# Mutations in a nanobody against DDW30_02335

The target was the putative regulatory protein DDW30_02335.

Target sequence: MKFINIGFGNMVASDRIVALANPDSAPIKRLIQDSKDDGRAIDVTCGRRTRAVIITDSEHVILSAIQTETIANRLENSDADEDEDESDDIPADGE

Starting nanobody, numbered sequentially along the chain: DVQLQASGGGSVQAGGSLRLSCVASQNIEDLYFLGWYRQVPGSQRERVALIFMDSTKYAGSVEGRFTISRDNAKNSIYLQMNNLKPEDSAVYYCRARRRPAYWGQGTQVTVSS

A model of the two together, with the target as the first chain:
Amino acid sequence: MKFINIGFGNMVASDRIVALANPDSAPIKRLIQDSKDDGRAIDVTCGRRTRAVIITDSEHVILSAIQTETIANRLENSDADEDEDESDDIPADGE
Amino acid sequence: DVQLQASGGGSVQAGGSLRLSCVASQNIEDLYFLGWYRQVPGSQRERVALIFMDSTKYAGSVEGRFTISRDNAKNSIYLQMNNLKPEDSAVYYCRARRRPAYWGQGTQVTVSS
Repeated sequence: MKFINIGFGNMVASDRIVALANPDSAPIKRLIQDSKDDGRAIDVTCGRRTRAVIITDSEHVILSAIQTETIANRLENSDADEDEDESDDIPADGE
Repeated sequence: DVQLQASGGGSVQAGGSLRLSCVASQNIEDLYFLGWYRQVPGSQRERVALIFMDSTKYAGSVEGRFTISRDNAKNSIYLQMNNLKPEDSAVYYCRARRRPAYWGQGTQVTVSS
């Protein structure tokens, strides 16, 4: 089982991920809100802007401040480099 | 409220194929997660296949043999089961989640050697 850094020291098991989604589309925004209402949303943004939505096979929705492309690259390169970079792609608050 | 009607179960010899169908009472494009589960008496239901938008995931025991798909025009979810084994014998349930999750009635699959 490989773990992927999703920001601020949080990790997700790579084999539990079904999809990565961009938070800016209306269908995904609705999914996020419905998941929050059901108690299936896990917010690991630490108050920063959500940049990626991670969909798990447990039907949970994880909100990360790391960009979708960065998480996707970590999934593809998980065997090569697992050093965390908690804020490499996370802009300052207010962006 | 979503109603799900599962069908297509039956008896088949090992190595055979079956196709399960599940018809939803509302537009499946409005449902976030669609899946198939199975249960052997005395055990918990286990996830066999999941589809979220265009992404699919399978249990390791069925990967390469089973295919989940959907037909939005028919409000239907399918499970194509190939190269069936006796250990695939179970009651199969479809599931859909928006909020809350909805379950279909079971359809029995029996695989004889």

All structures and binding outcomes here are computed predictions, with no experiment behind them.

1. The first design changed the binder's phenylalanine 33 to tryptophan, leucine 50 to phenylalanine and phenylalanine 52 to tyrosine, and the predicted interaction suffered badly. Trp33 reached target Leu31 and hydrogen-bonded to the backbone of target Thr56, while Phe50 picked up target Val18. However, Phe52 had rested against target Ala19, Leu31 and Ile55, and Tyr52 kept only Ile55. The binder's Arg47 also lost its salt bridge to target Asp57. Three larger side chains may have crowded the site, though none could be blamed alone.

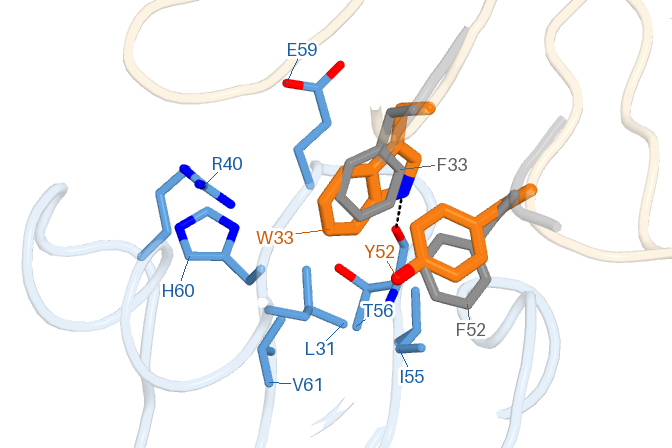
Phenylalanine 33 to tryptophan and phenylalanine 52 to tyrosine, with old side chains in gray, new ones in orange and target residues, including Leu31, Ile55 and Thr56, in blue. These views use one predicted model apiece and draw its polar contacts as dashes; the text follows the consensus of the predictions, so the two can differ.

2. Mutating phenylalanine 33 to tyrosine, leucine 50 to serine and arginine 99 to tyrosine gave a much poorer predicted binder than the parent sequence. In the parent, Phe33 lay against target Ile55 and Glu59, Leu50 met target Asp57, and Arg99 formed salt bridges with Asp34 and Asp37 on a target helix. The variant could not be placed reliably, so lost charge pairing and packing were only plausible explanations.

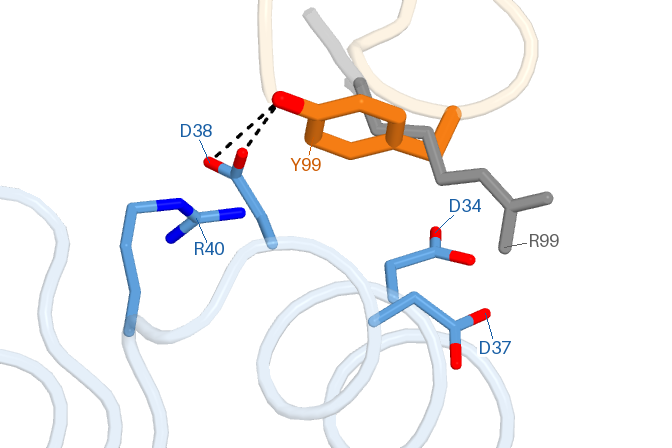
Arginine 99 to tyrosine, with target Asp34, Asp37, Asp38 and Arg40.

3. With tyrosine 32 to asparagine, phenylalanine 33 to alanine and leucine 50 to tyrosine, the nanobody was predicted to bind far less tightly. Tyr32 had touched target Leu31 and hydrogen-bonded to target Asp34. Removing two adjacent CDR1 rings probably cost buried surface, but again there was no trustworthy pose in which to check.

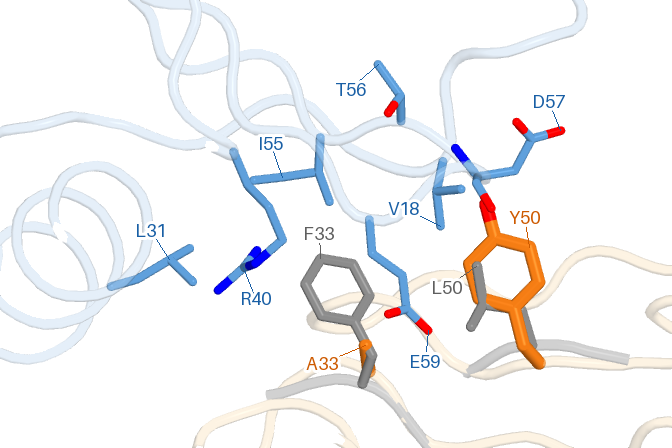
Leucine 50 to tyrosine and phenylalanine 33 to alanine, overlaid on the parent's pose near target Val18, Ile55, Asp57 and Glu59.

4. When arginine 95 was mutated to aspartate, the modelled interaction suffered. This CDR3 arginine had formed a salt bridge with target Glu59, and the aspartate put a negative charge beside that same carboxylate, presumably repelling it. The binder's Arg97 also stopped packing against target Arg40 and Glu59.

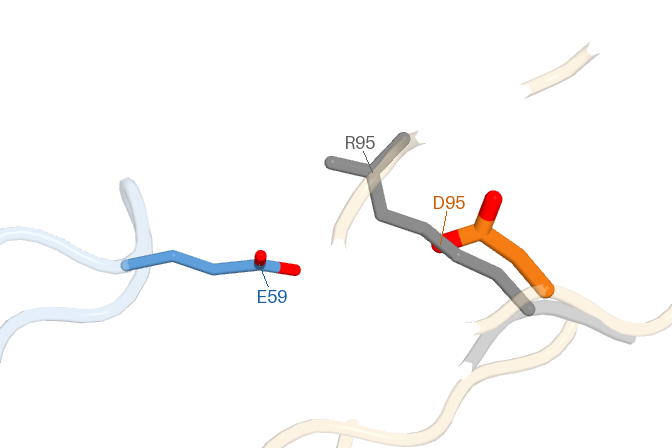
Arginine 95 to aspartate, beside target Glu59.

5. Tyrosine 32 to arginine, serine 55 to proline and arginine 97 to leucine together made a far poorer binder in the prediction. In the parent sequence, Ser55 in CDR2 hydrogen-bonded to the backbone of target Val18, and Arg97 paired with target Asp38 and Glu59. Neither proline nor leucine has a side chain capable of those bonds, but the binding mode was too uncertain to show what had happened.

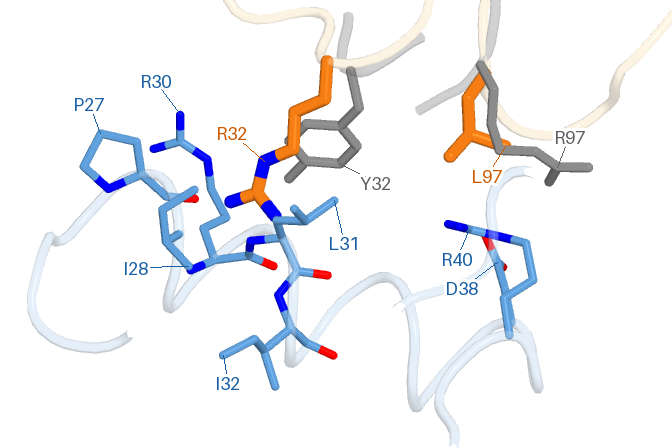
Arginine 97 to leucine and tyrosine 32 to arginine, overlaid on the parent's pose near target Arg30, Leu31, Asp38 and Arg40.

6. With phenylalanine 52 to leucine alone, the binder was expected to hold the target less tightly. The leucine kept target Ile55 and found Val18, but gave up Ala19 and Leu31. The binder's Lys57 also lost its packing against target Val18 and Asp57. Hydrophobicity alone seemed insufficient for this patch, where the phenyl ring had spanned from the target's strands to its helix.

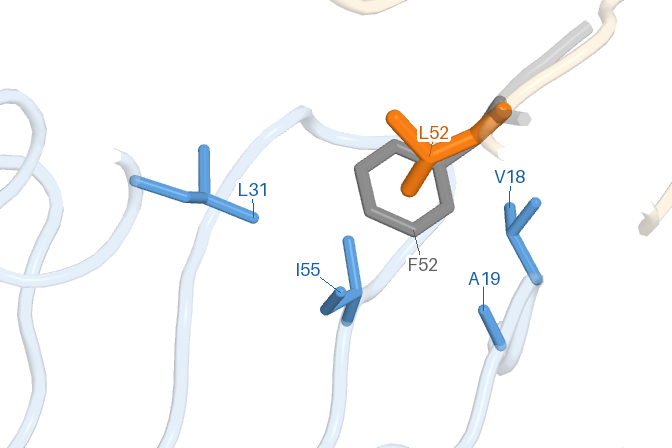
Phenylalanine 52 to leucine, among target Val18, Ala19, Leu31 and Ile55.

7. For the arginine 95 to isoleucine variant, the computed interaction suffered severely. Ile95 only grazed target Glu59, the arginine's former partner, and the binder's Arg97 lost its salt bridge to target Asp38. A β-branched side chain may have fitted poorly here, although the contacts did not explain so large a drop.

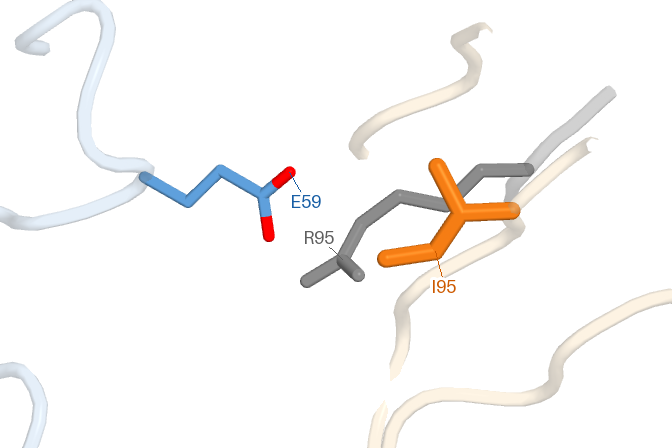
Arginine 95 to isoleucine, beside target Glu59.

8. Arginine 97 to tyrosine yielded a design predicted to bind more poorly than the parent sequence. The tyrosine still lay against target Arg40, but offered a hydrogen bond to target Asp38 in place of salt bridges to both Asp38 and Glu59. A neutral ring apparently served these acids less well, even though it removed a positive charge from beside Arg40.

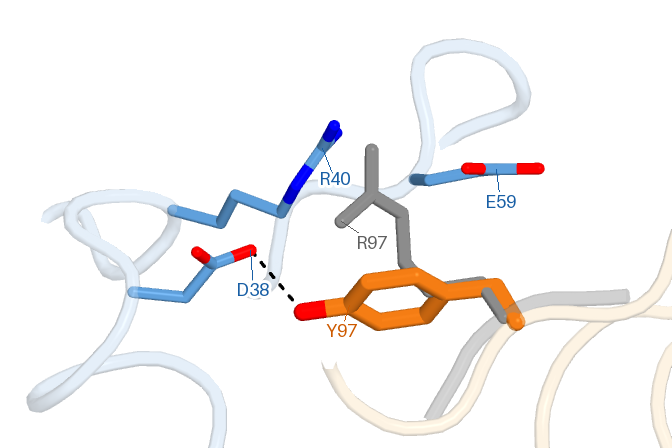
Arginine 97 to tyrosine, with target Asp38, Arg40 and Glu59.

9. With arginine 97 to lysine, the modelled binder bound less tightly. Lys97 packed against target Arg40 and Glu59 but made neither salt bridge, while its charge remained close to that of Arg40. The position therefore seemed to need the broad guanidinium group, which can engage two carboxylates at once.

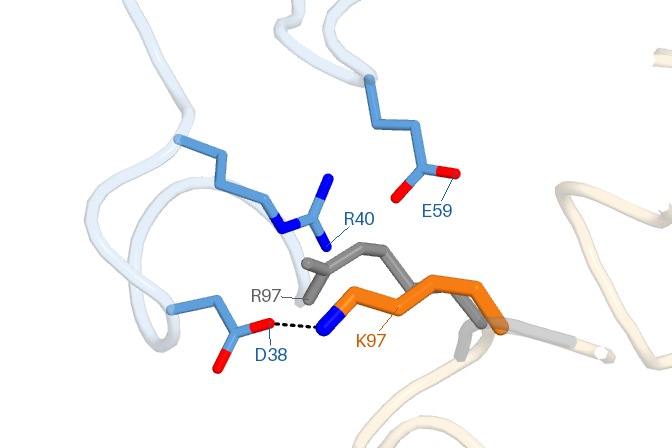
Arginine 97 to lysine, with target Asp38, Arg40 and Glu59.

10. On mutation of phenylalanine 52 to histidine, the predicted interaction weakened sharply. His52 retained target Ile55 but lost Ala19 and Leu31, and a new contact between binder Met53 and target Ile28 did not compensate. The smaller, polar ring was probably a poor match for this nonpolar surface.

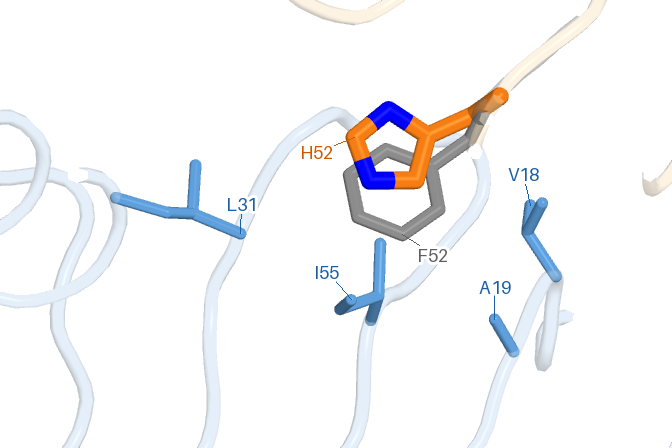
Phenylalanine 52 to histidine, among target Val18, Ala19, Leu31 and Ile55.

11. Arginine 95 to serine left predicted binding on par with the parent sequence, and was not kept. Ser95 made no lasting contact with the target, but the binder's Tyr37 now hydrogen-bonded to target Glu59, and its Leu50 packed against the same residue. The salt bridge thus looked dispensable, perhaps because other side chains could attend to the glutamate.

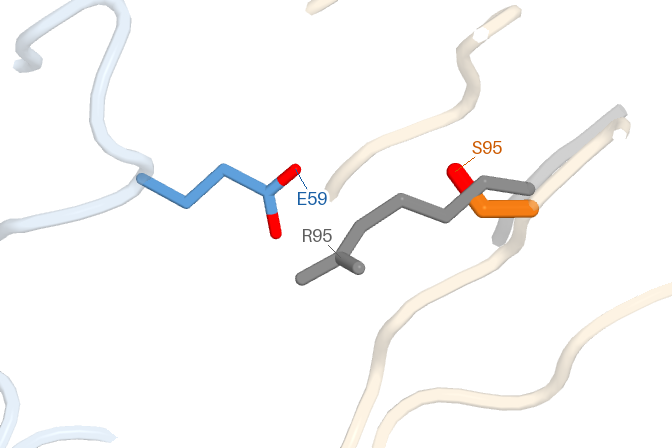
Arginine 95 to serine, beside target Glu59.

12. With proline 100 to threonine, the nanobody was predicted to bind more tightly, and this design became the parent sequence. Neither residue held a steady contact with the target. Nearby in CDR3, Arg99 moved a salt bridge from target Asp37 to Asp38, and Arg97 lost its own to Asp38. Removing proline's backbone constraint may have let the loop settle differently, but the contacts alone did not account for the gain.

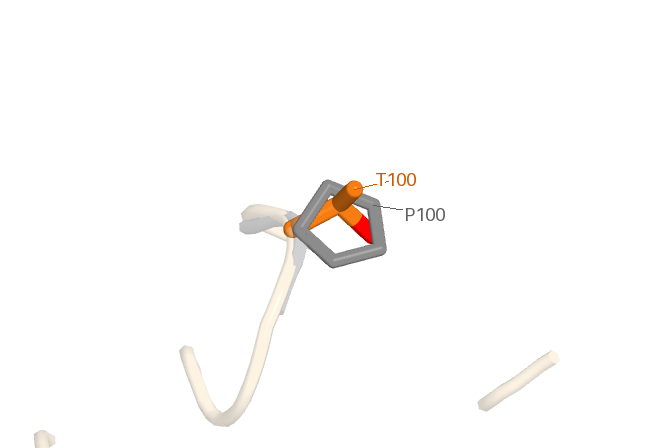
Proline 100 to threonine, with no target residue near enough to draw.

13. The next design changed the binder's leucine 31 to phenylalanine, tyrosine 32 to histidine and serine 55 to alanine, and the predicted interaction benefited. His32 kept the tyrosine's contacts with target Leu31 and Asp34, including the hydrogen bond, and added target Arg30. Phe31, like the leucine before it, made no stable contact, and Ala55 only brushed target Val18 and Ala19. Elsewhere, binder Phe33 reached target Leu31, Leu50 reached target Glu59, and Arg97 regained its salt bridge to target Asp38. Closer seating against the helix may have helped, though no single mutation could be credited. All three were carried forward.

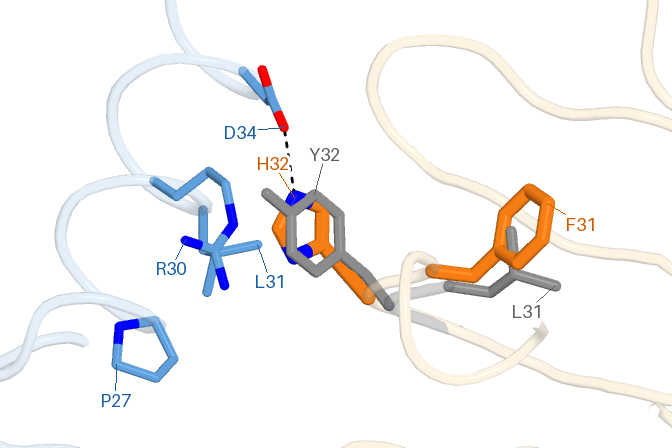
Tyrosine 32 to histidine and leucine 31 to phenylalanine in the binder, with target Pro27, Arg30, Leu31 and Asp34.

14. Leucine 50 to isoleucine gave a binder computed to be about as good as the new parent sequence, which was retained. Ile50 stayed against target Asp57 but left Glu59, against which the binder's Arg95 now packed. This target loop seemed to accept either aliphatic shape.

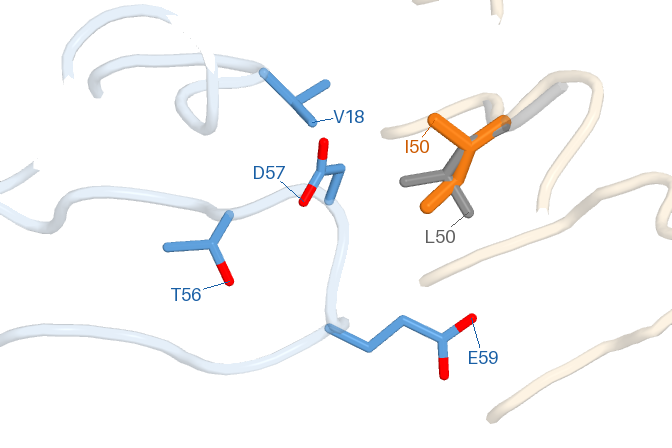
Leucine 50 to isoleucine, with target Val18, Thr56, Asp57 and Glu59.

15. With phenylalanine 52 to leucine, arginine 95 to glutamine and threonine 100 to glycine, binding was expected to be looser. Leu52 again exchanged target Ala19 and Leu31 for Val18. Gln95 replaced the salt bridge to target Glu59 with a hydrogen bond, and Gly100, like the threonine, hardly reached target Asp38. The leucine had been harmful alone in design 6 and probably contributed here, but the effects of the other two could not be separated.

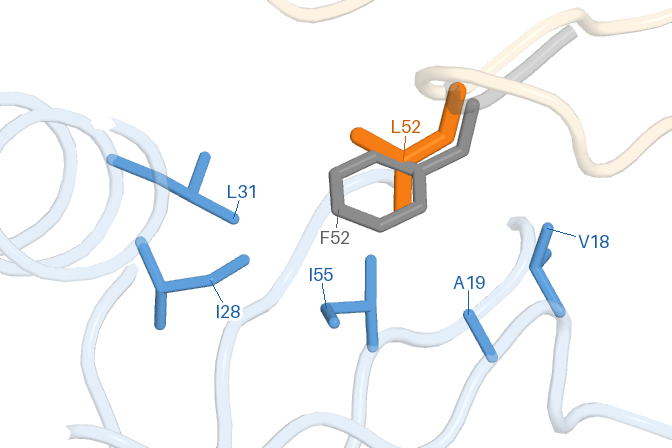
Phenylalanine 52 to leucine, with target Val18, Ala19, Ile28, Leu31 and Ile55.

16. For arginine 95 to methionine, the modelled interaction was essentially unaffected, and the parent sequence stood. Met95 packed against target Glu59 in place of the ion pair. The binder's Lys57 lost its salt bridge to target Asp57 but gained a hydrogen bond to the backbone of target Ile17. A flexible, unbranched chain apparently fitted where isoleucine, on an earlier parent, had not.

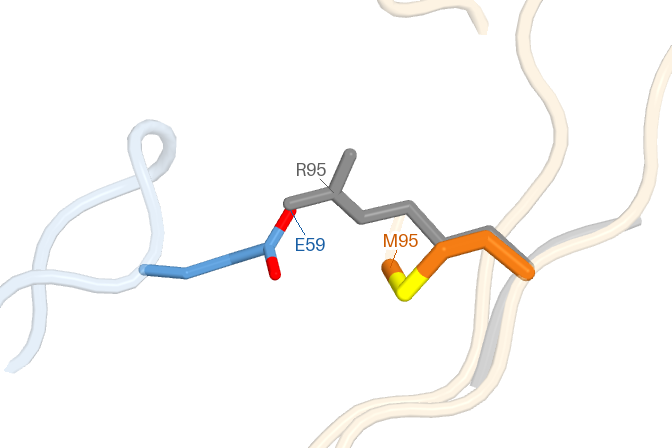
Arginine 95 to methionine, beside target Glu59.

17. Alanine 55 to tyrosine produced a design level with the parent sequence in predicted binding, and was not adopted. The ring packed against target Ala19, which the alanine had only skimmed. That this brought no clear gain suggested a permissive position at the rim of the interface.

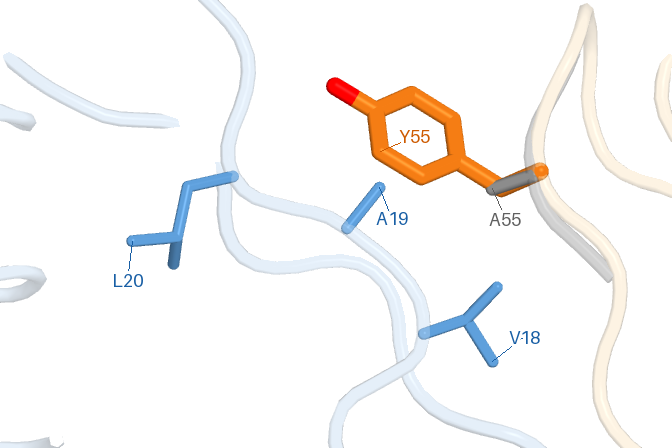
Alanine 55 to tyrosine, with target Val18, Ala19 and Leu20.

The best overall was design 13, which carried leucine 31 to phenylalanine, tyrosine 32 to histidine, serine 55 to alanine and proline 100 to threonine. Its interface was modelled with confidence, and its predicted binding was far better than that of the starting nanobody.

Final sequence: DVQLQASGGGSVQAGGSLRLSCVASQNIEDFHFLGWYRQVPGSQRERVALIFMDATKYAGSVEGRFTISRDNAKNSIYLQMNNLKPEDSAVYYCRARRRTAYWGQGTQVTVSS

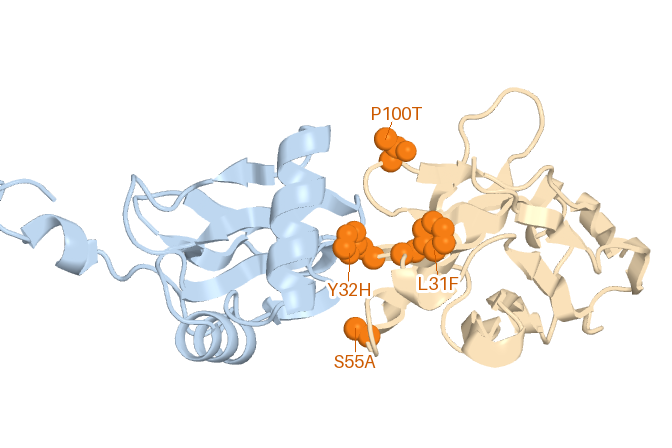
The final complex, with the target in pale blue, the binder in pale orange and the side chains that differ from the start as orange spheres.

For this target, the predictions favored a binder that covered the hydrophobic patch of Ala19, Leu31 and Ile55 and met the surrounding acids with basic side chains. On the patch, that meant phenylalanine at binder position 52, where leucine and histidine both fell short. Phe33 shared this surface, although it was only ever replaced alongside other mutations. Histidine or tyrosine at position 32 supplied a hydrogen bond to target Asp34, and leucine or isoleucine at 50 suited the loop around target Asp57.

Among the binder's charged positions, the clearest preference was for arginine at 97, between target Asp38 and Glu59. Framework Arg47 and CDR2 Lys57 paired with target Asp57 but were never varied, and Arg99 lay along target Asp34 and Asp37. Position 95 accepted arginine, serine or methionine, position 55 accepted alanine or tyrosine, and threonine was favored over proline at 100. The predictions argued against aspartate or isoleucine at 95, lysine or tyrosine at 97, a smaller or more polar residue at 52, and enlarging positions 33, 50 and 52 all at once.